The target is a C-type lectin domain-containing protein from Eupercaria.

Target sequence: MSGAQIYIGNSRQNNGTANPLRRTIQNFLKNVFNYYVFNTTVSGRYITVFLPEVKNLILCEVMIFGTIKESSFELVKENKTWEDALYYCRDRGMDLASIVDEDTQVWAELEAQKADTPFVWLGLRYTCTLGFWFWVDDQRLEFSRWAPNNKTEKCDMSVAMDRQEDHLWYSKLDDKMFNFICAK

Starting nanobody, numbered sequentially along the chain: QVQLVESGGALVQPGGSLRLSCAASGFTFSDYRMRWYRQAPGKEREWVAGIGSDGDTKSYEDSVEGRFTISRDDARNTVYLQMNSLKPEDTAVYYCTKSTFSPRNGTLRRYWGQGTQVTVSS

The two are predicted to dock like this:
């Protein structure tokens, strides 16, 4: 067990070793609990224990202590135009989802995977009179996951997330009928 | 004041055709995407077709694609819906609409006409 590495992050790639290395285990004691406390905030969906040596990795019990982060995102499995989707969310005291960082992107991906349509509407739209993209809830647009060559800056363009593997963002004509994500 | 006035609704036999018109006033018509919605008895309003301010960006709900054609005449401030191969399930009140979205305060406002009745007898 000494020399084992603890990776914590949001990626499944390379069986979790593509995530940040958070700890290398030193001085492991057999048949007792070994405790590893993180002095700074560490967050992630996946925890990977990797032994880089040619040895058996044997774990009898693993306990993980922390807070569970709950999503404010809700997939609505109704096919609506972007404008009708916006009205649906706002009529219920919500808004179309904004994605401002990697964490909110992961939450949106989890909801998008449940969709009945190949794309889901987000709260991102182009204003052709002013010439920029904006979140309808007035969040800053600094984070993005645009699909290559799929950022069409024309009137009536809004943004949908691909339900599938990479969950990239596509500009779509706002009359397209998709499922959508509301944010509480 | 924004005004939208639909016309051309009638009683027609299945397989027939109708042309709906929507006369618009009170705004710069050529700047806006125009849309048709319909409402069948006991159902919610549903989107049918849209046409962009360029007159070329057109979209249709799946059940009407290939049968309905949207068009616009910016000189007459009018949007049209040509409806061919009409079916009893096309029976509804048809509305034209425009939307204004303000990015400054995030407000979406939609304007509706009073509608025109289309009835396709079975």
């Amino acid at each position: 067990m000494s020399g084992a590495q603890i990776y914590i992050g949001n990626s499944r790639q390379n069986n979790g070793t593509a995530n940040p290395l958070r700890r290398t285990i030193q001085n492991f004691l057999k048949n007792v609990f070994n405790y590893y406390v993180f002095n700074t905030t560490v967050s992630g969906r996946y925890i990977t224990v990797f032994l880089p040596e040619v040895k058996n990795l044997i774990l009898c019990e693993v306990m993980i202590f922390g807070t569970i982060k709950e999503s404010s995102f809700e997939l609505v499995k109704e096919n609506k135009t972007w404008e009708d989707a916006l009205y649906y969310c706002r009529d219920r005291g919500m808004d179309l989802a904004s994605i401002v960082d990697e964490d909110t992107q992961v939450w949106a991906e989890l909801e998008a995977q449940k969709a009945d349509t190949p794309f889901v509407w987000l709260g991102l739209r182009y204003t052709c009179t002013l010439g920029f993209w904006f979140w309808v809830d007035d969040q800053r647009l600094e984070f993005s996951r645009w699909a290559p060559n799929n950022k069409t800056e024309k009137c009536d363009m809004s943004v949908a997330m691909d339900r599938q593997e990479d969950h990239l963002w596509y500009s779509k004509l706002d009359d397209k009928m998709f499922n959508f994500i509301c944010a509480k | 004041q924004v005004q939208l006035v639909e016309s051309g609704g009638a009683l027609v036999q299945p397989g027939g055709s109708l042309r709906l018109s929507c006369a618009a006033s009170g705004f710069t018509f050529s700047d806006y995407r125009m849309r048709w919605y319909r409402q069948a008895p006991g159902k919610e309003r549903e989107w049918v077709a849209g046409i962009g301010s360029d007159g070329d960006t057109k979209s249709y709900e799946d059940s009407v694609e290939g049968r309905f054609t949207i068009s616009r005449d910016d000189a007459r401030n009018t949007v049209y819906l040509q409806m061919n191969s009409l079916k009893p399930e096309d029976t509804a009140v048809y509305y034209c609409t425009k939307s204004t979205f303000s990015p400054r305060n995030g407000t979406l406002r939609r304007y509706w006409g009073q509608g025109t009745q289309v009835t396709v007898s079975s």

All structures and effects described here rest on computational prediction rather than measurement.

The mutant P103G, in CDR3, is predicted to bind much more weakly than the starting design. The proline ring rests against target T127 and F134, whereas glycine, with no side chain, makes no lasting contact. Binder R33 and R35 also lose some packing, although S59 and F101 gain some. The likely cost is the vacated nonpolar surface, perhaps compounded by a more flexible loop.

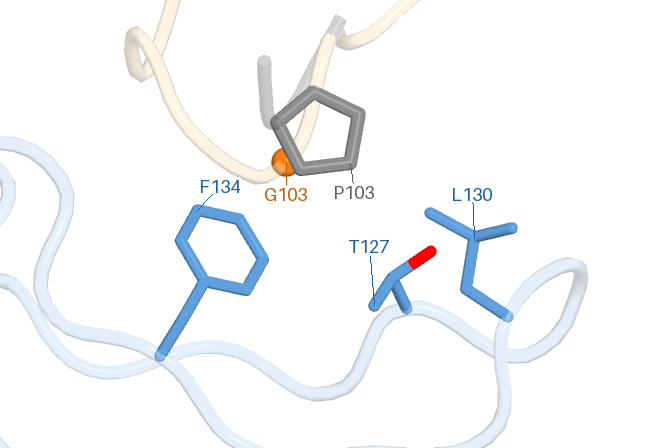
P103G beside target T127, L130 and F134, with the old side chain in gray, the new residue in orange and the target in blue. Each close-up shows one of several predicted models, with close polar atoms joined by dashes; the text counts only contacts that most of the models share.

P103D also makes the modelled interaction much weaker. No reliable binding pose emerges, so the aspartate's contacts cannot be described. A carboxylate is costly to remove from water and is probably a poor substitute for proline against the aromatic ring of target F134.

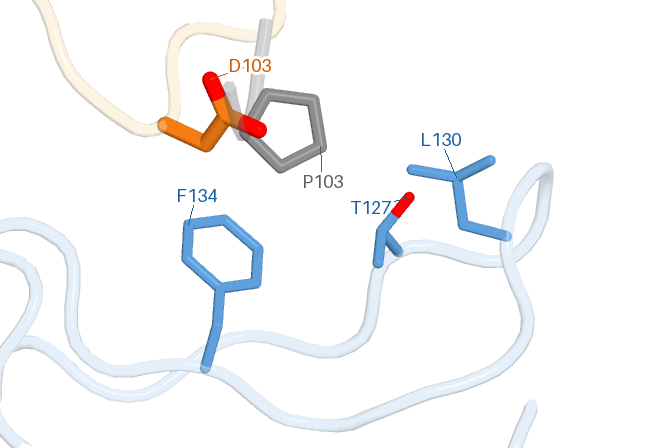
P103D with target T127, L130 and F134.

With R35K, in CDR1, predicted binding is much weaker even though the charge is conserved. The arginine forms salt bridges with target E83, D174 and D175, while lysine keeps only the link to E83. Binder R33 picks up D174, evidently without making up the loss. Arginine's broad guanidinium group seems better able to span these acids than lysine's compact amine.

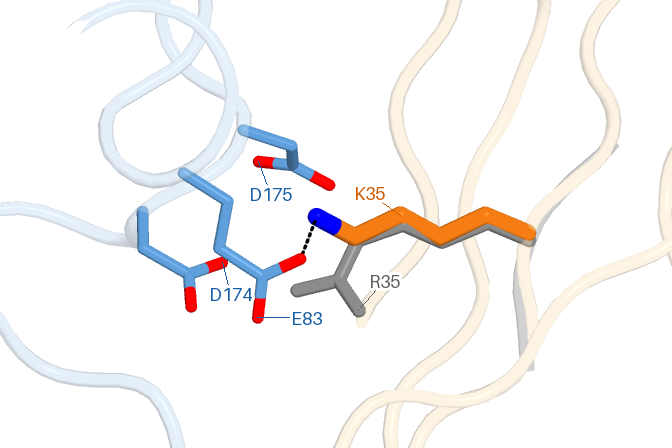
R35K with target E83, D174 and D175.

The double mutant G52R+T107P is predicted to bind far more weakly. Originally, G52 in CDR2 only grazes target D156 and T107 in CDR3 only grazes target R90, and the mutant cannot be placed with confidence. A bulky arginine may crowd the interface, or proline may distort CDR3, but the two effects cannot be separated.

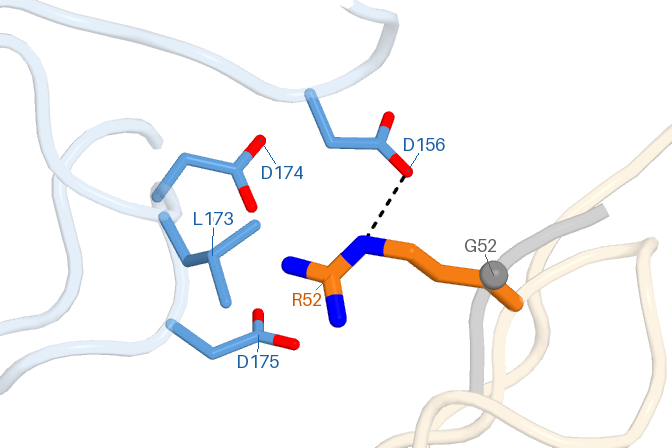
G52R near target D156, L173, D174 and D175.

R33D+L108V greatly weakens the modelled interaction and leaves the pose uncertain. In CDR1, R33 pairs with target D156 and D175, so an aspartate would bring like charges together. In CDR3, L108 lies against E83, L86 and Y87 of a target helix, which the shorter valine may reach less well. Either mutation could contribute.

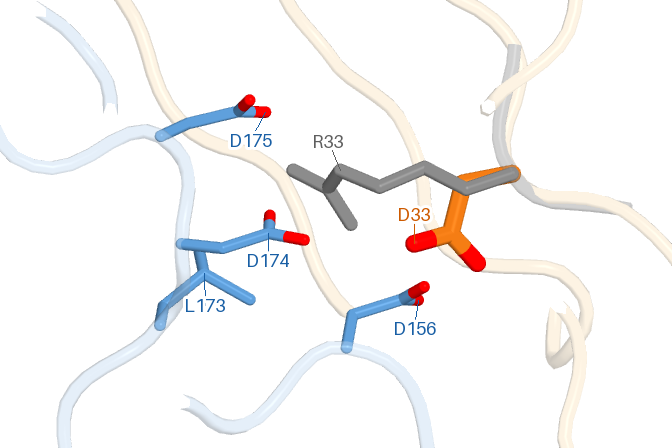
R33D, with the mutant superimposed on the earlier pose, beside target D156, L173, D174 and D175.

For P103Q+T107W, predicted binding is weaker. Glutamine keeps contact with target F134 and exchanges T127 for L130, while tryptophan, despite its size, merely brushes target R90 as threonine does. Binder R33 and R35 lose their packing against target L173 and D175, respectively. A polar amide may suit the largely nonpolar site poorly, though its effect is not isolated.

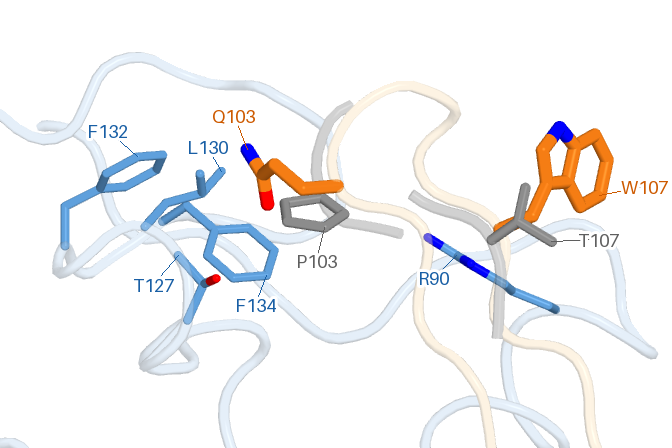
P103Q+T107W with target R90, T127, L130, F132 and F134.

The mutant P103I is predicted to bind more tightly and replaces the starting sequence as the working design. Isoleucine touches the same target residues as proline, T127 and F134, so the contacts alone do not explain the gain. Taken with the glycine and aspartate results, it suggests that this site favors a hydrophobic side chain, and that isoleucine fills it better than the proline ring.

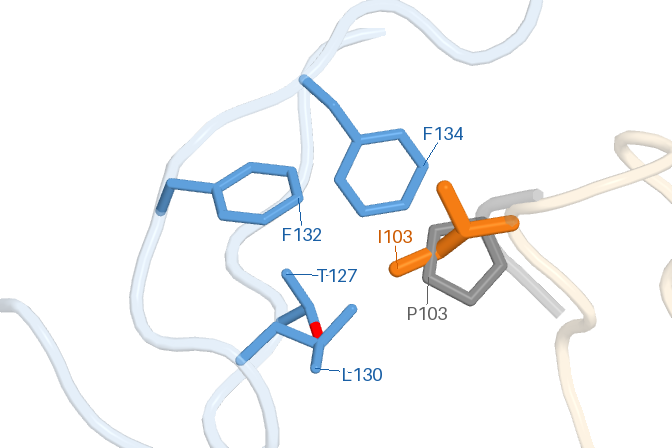
P103I with target T127, L130, F132 and F134.

Adding G106R, in CDR3, makes the modelled interaction stronger, and the mutation is kept. Glycine offers only a backbone hydrogen bond to target R90. Arginine preserves that bond, lies along target F134, V136 and D138, and forms a salt bridge with D138, while binder I103 now also reaches target L130. The benefit plausibly comes from a long side chain that covers nonpolar surface and ends in a polar group beside the acid.

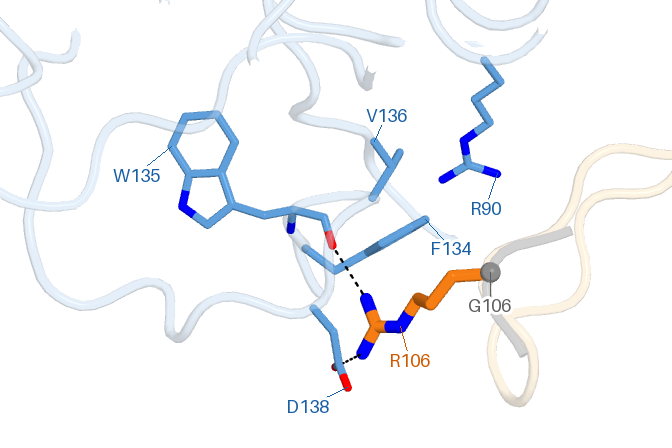
G106R with target R90, F134, W135, V136 and D138.

R33K+S53K tightens predicted binding, and both mutations enter the working design. Like the arginine, K33 packs against target D156 and pairs with D175, but its other salt bridge moves from D156 to D174. In CDR2, S53 has no stable contact, and K53 only skims target C155. The rearranged pairing or the extra positive charge near an acidic surface could be responsible, and neither mutation can be credited alone.

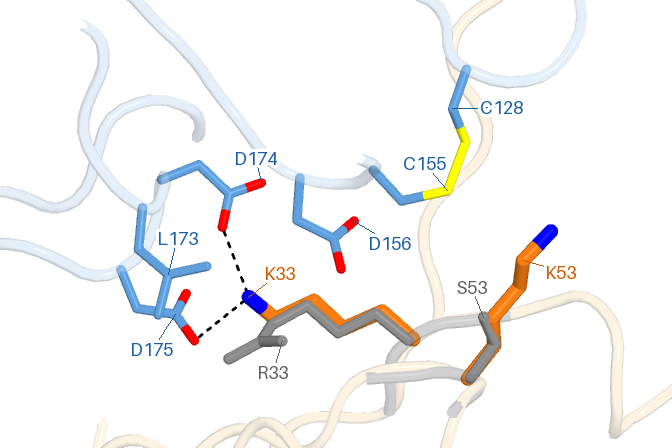
R33K+S53K with target C128, C155, D156, L173, D174 and D175.

The modelled interaction gets weaker with L108Y. Leucine contacts target E83, L86 and Y87 and makes a backbone hydrogen bond to Y87, whereas tyrosine retains only the packing against Y87. The pose shifts, bringing binder I103 to target W82, R90 and V136 but separating binder S99 from target E83 and binder F101 from target F134 and V136. The aromatic ring appears too large for leucine's place on the helix.

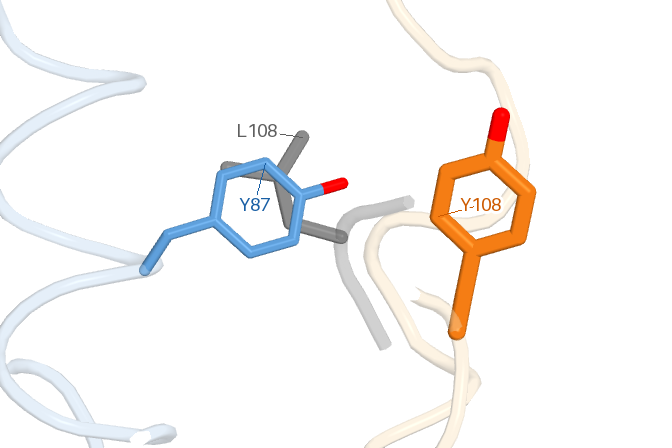
L108Y beside target Y87, with the previous binder superimposed on the new pose.

T57N+S99A is predicted to bind more weakly than the working design. In CDR2, N57 keeps threonine's contact with target L173 and adds a hydrogen bond to D156. In CDR3, alanine lacks the hydroxyl through which S99 bonds to target E83, although binder R35 now packs against that glutamate. Losing the serine's bond may outweigh the gains, but the paired mutations leave this unresolved.

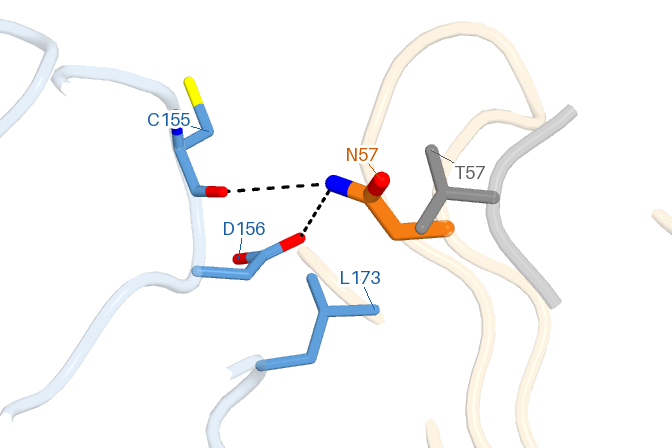
T57N with target C155, D156 and L173.

R110K, in CDR3, leaves predicted binding essentially unchanged and is not carried forward. Lysine maintains both the packing and the backbone hydrogen bond with target Y87, while the salt bridge switches from target D84 to E83. With neighboring acids available on the helix, either long basic side chain can apparently find a partner, in contrast to binder position 35.

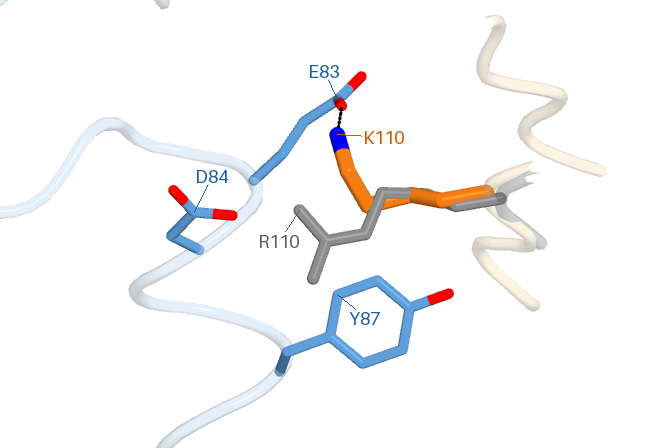
R110K with target E83, D84 and Y87.

With I103L, the modelled interaction is about as strong as before, so isoleucine stays. Leucine covers the same target residues, T127, L130 and F134, and extends to F132, while binder K53 settles against target C155. These additions bring no evident advantage, suggesting that aliphatic bulk matters more here than where the side chain branches.

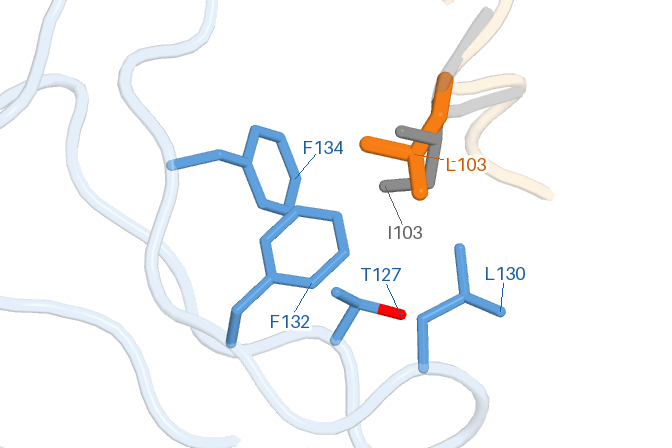
I103L with target T127, L130, F132 and F134.

Predicted binding is far weaker for K33H+R35Y, which has no dependable pose. The mutations remove the two CDR1 side chains that together form salt bridges with target E83, D174 and D175. Histidine is mostly uncharged at neutral pH and tyrosine is neutral, so the acidic cluster probably loses its counter-charges.

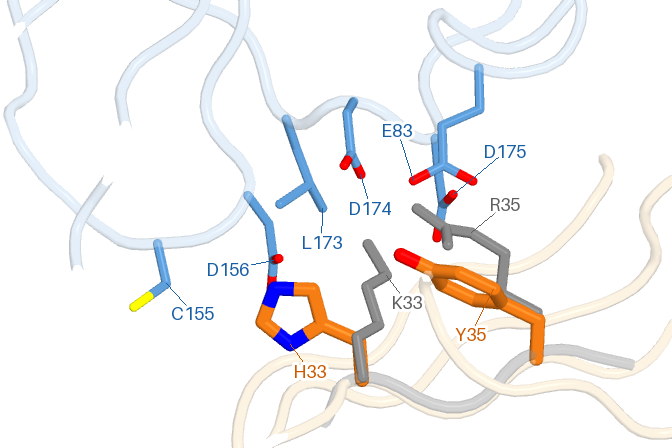
K33H+R35Y, with the mutant superimposed on the earlier pose, beside target E83, C155, D156, L173, D174 and D175.

K33Q+R109L makes the modelled interaction much weaker, again without a trustworthy placement. Glutamine cannot reproduce the salt bridges from K33 to target D174 and D175, while R109 in CDR3 has only marginal contact with target Y87. This makes position 33 the more obvious suspect, although R109L also removes a positive charge and could alter the loop.

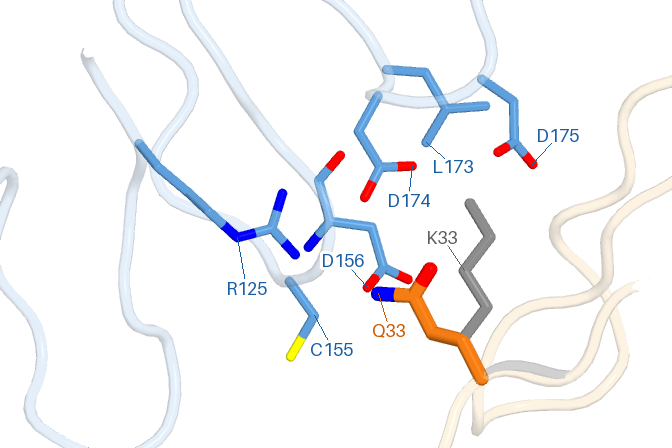
K33Q, with the mutant superimposed on the earlier pose, beside target R125, C155, D156, L173, D174 and D175.

The mutant L108H+R110F is predicted to bind much more weakly. Histidine keeps contact with target Y87 and bonds to R90 but gives up leucine's packing against E83 and L86. Phenylalanine lies against target E83, D84 and Y87 without arginine's salt bridge, and both positions lose their backbone bonds to Y87. Binder T100 gains hydrogen bonds to the helix, yet S99, I103 and R106 each lose contact with a target partner. The new interactions seem a poor exchange for aliphatic packing and charge pairing.

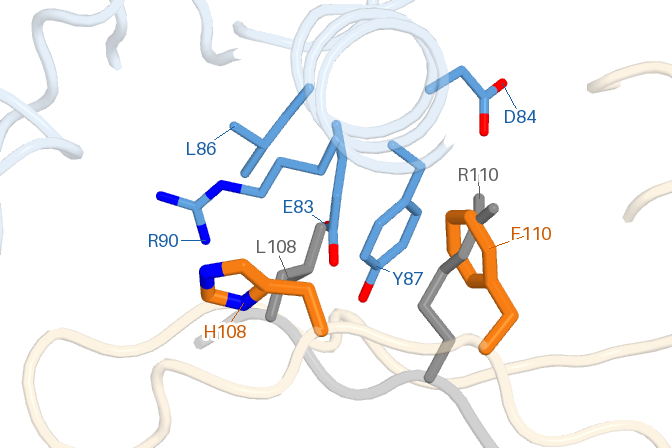
L108H+R110F with target E83, D84, L86, Y87 and R90.

R106Y has no appreciable effect on predicted binding, and the working design retains arginine. Tyrosine keeps the backbone bond to target R90 and the packing along F134, V136 and D138, with a hydrogen bond to D138 replacing the salt bridge. Nearby, binder I103 trades target T127 for F132. A positive charge therefore seems dispensable at position 106 if a large side chain with a polar tip covers the same surface.

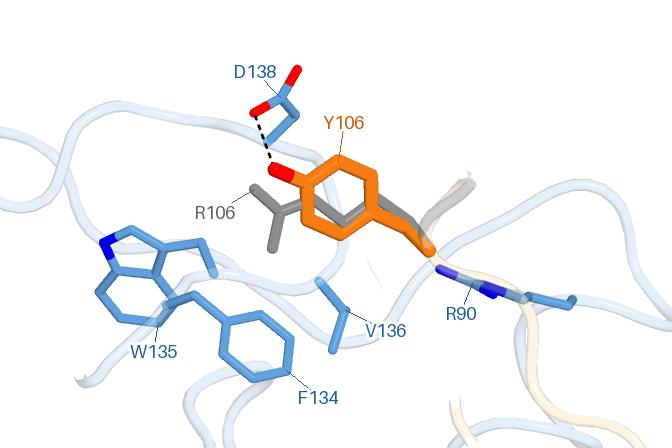
R106Y with target R90, F134, W135, V136 and D138.

The best design overall carries R33K+S53K+P103I+G106R. Its interface is modelled with confidence, and it is predicted to bind much more tightly than the starting nanobody.

Final sequence: QVQLVESGGALVQPGGSLRLSCAASGFTFSDYKMRWYRQAPGKEREWVAGIGKDGDTKSYEDSVEGRFTISRDDARNTVYLQMNSLKPEDTAVYYCTKSTFSIRNRTLRRYWGQGTQVTVSS

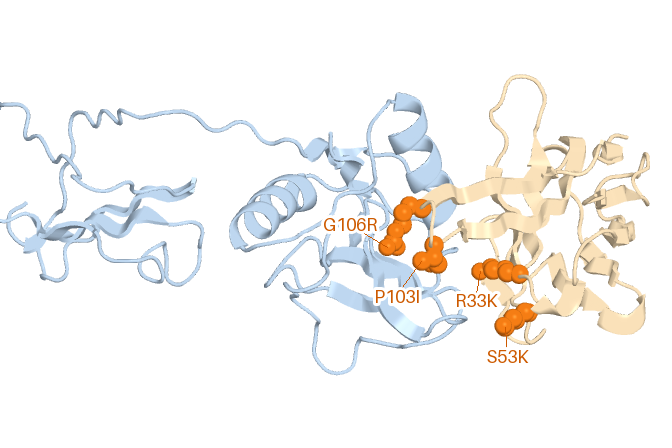
The final complex, with the target in pale blue, the binder in pale orange and the side chains that differ from the start as orange spheres.

The predictions favor a binder that meets the target's acidic cluster of E83, D174 and D175 with positive charge from CDR1, namely arginine at position 35 and lysine or arginine at 33. Along the target helix, they favor leucine at binder position 108 and either arginine or lysine at 110, with S99 probably useful as a hydrogen-bond partner for target E83. On the nonpolar surface around target F134, where binder F101 also sits, they favor isoleucine or leucine at 103 and a large, polar-tipped residue such as arginine or tyrosine at 106, reaching target D138. Binder Y37, W47, T57 and S59 complete the modelled interface, although their individual contributions are untested.

The same predictions argue against glycine or an acid at binder position 103, lysine at 35 and a ring in place of L108. Every mutant that neutralizes or reverses the charge at 33, 35 or 110 is also predicted to bind much more weakly, so these charges are best retained, with the caveat that each such mutant carries two mutations.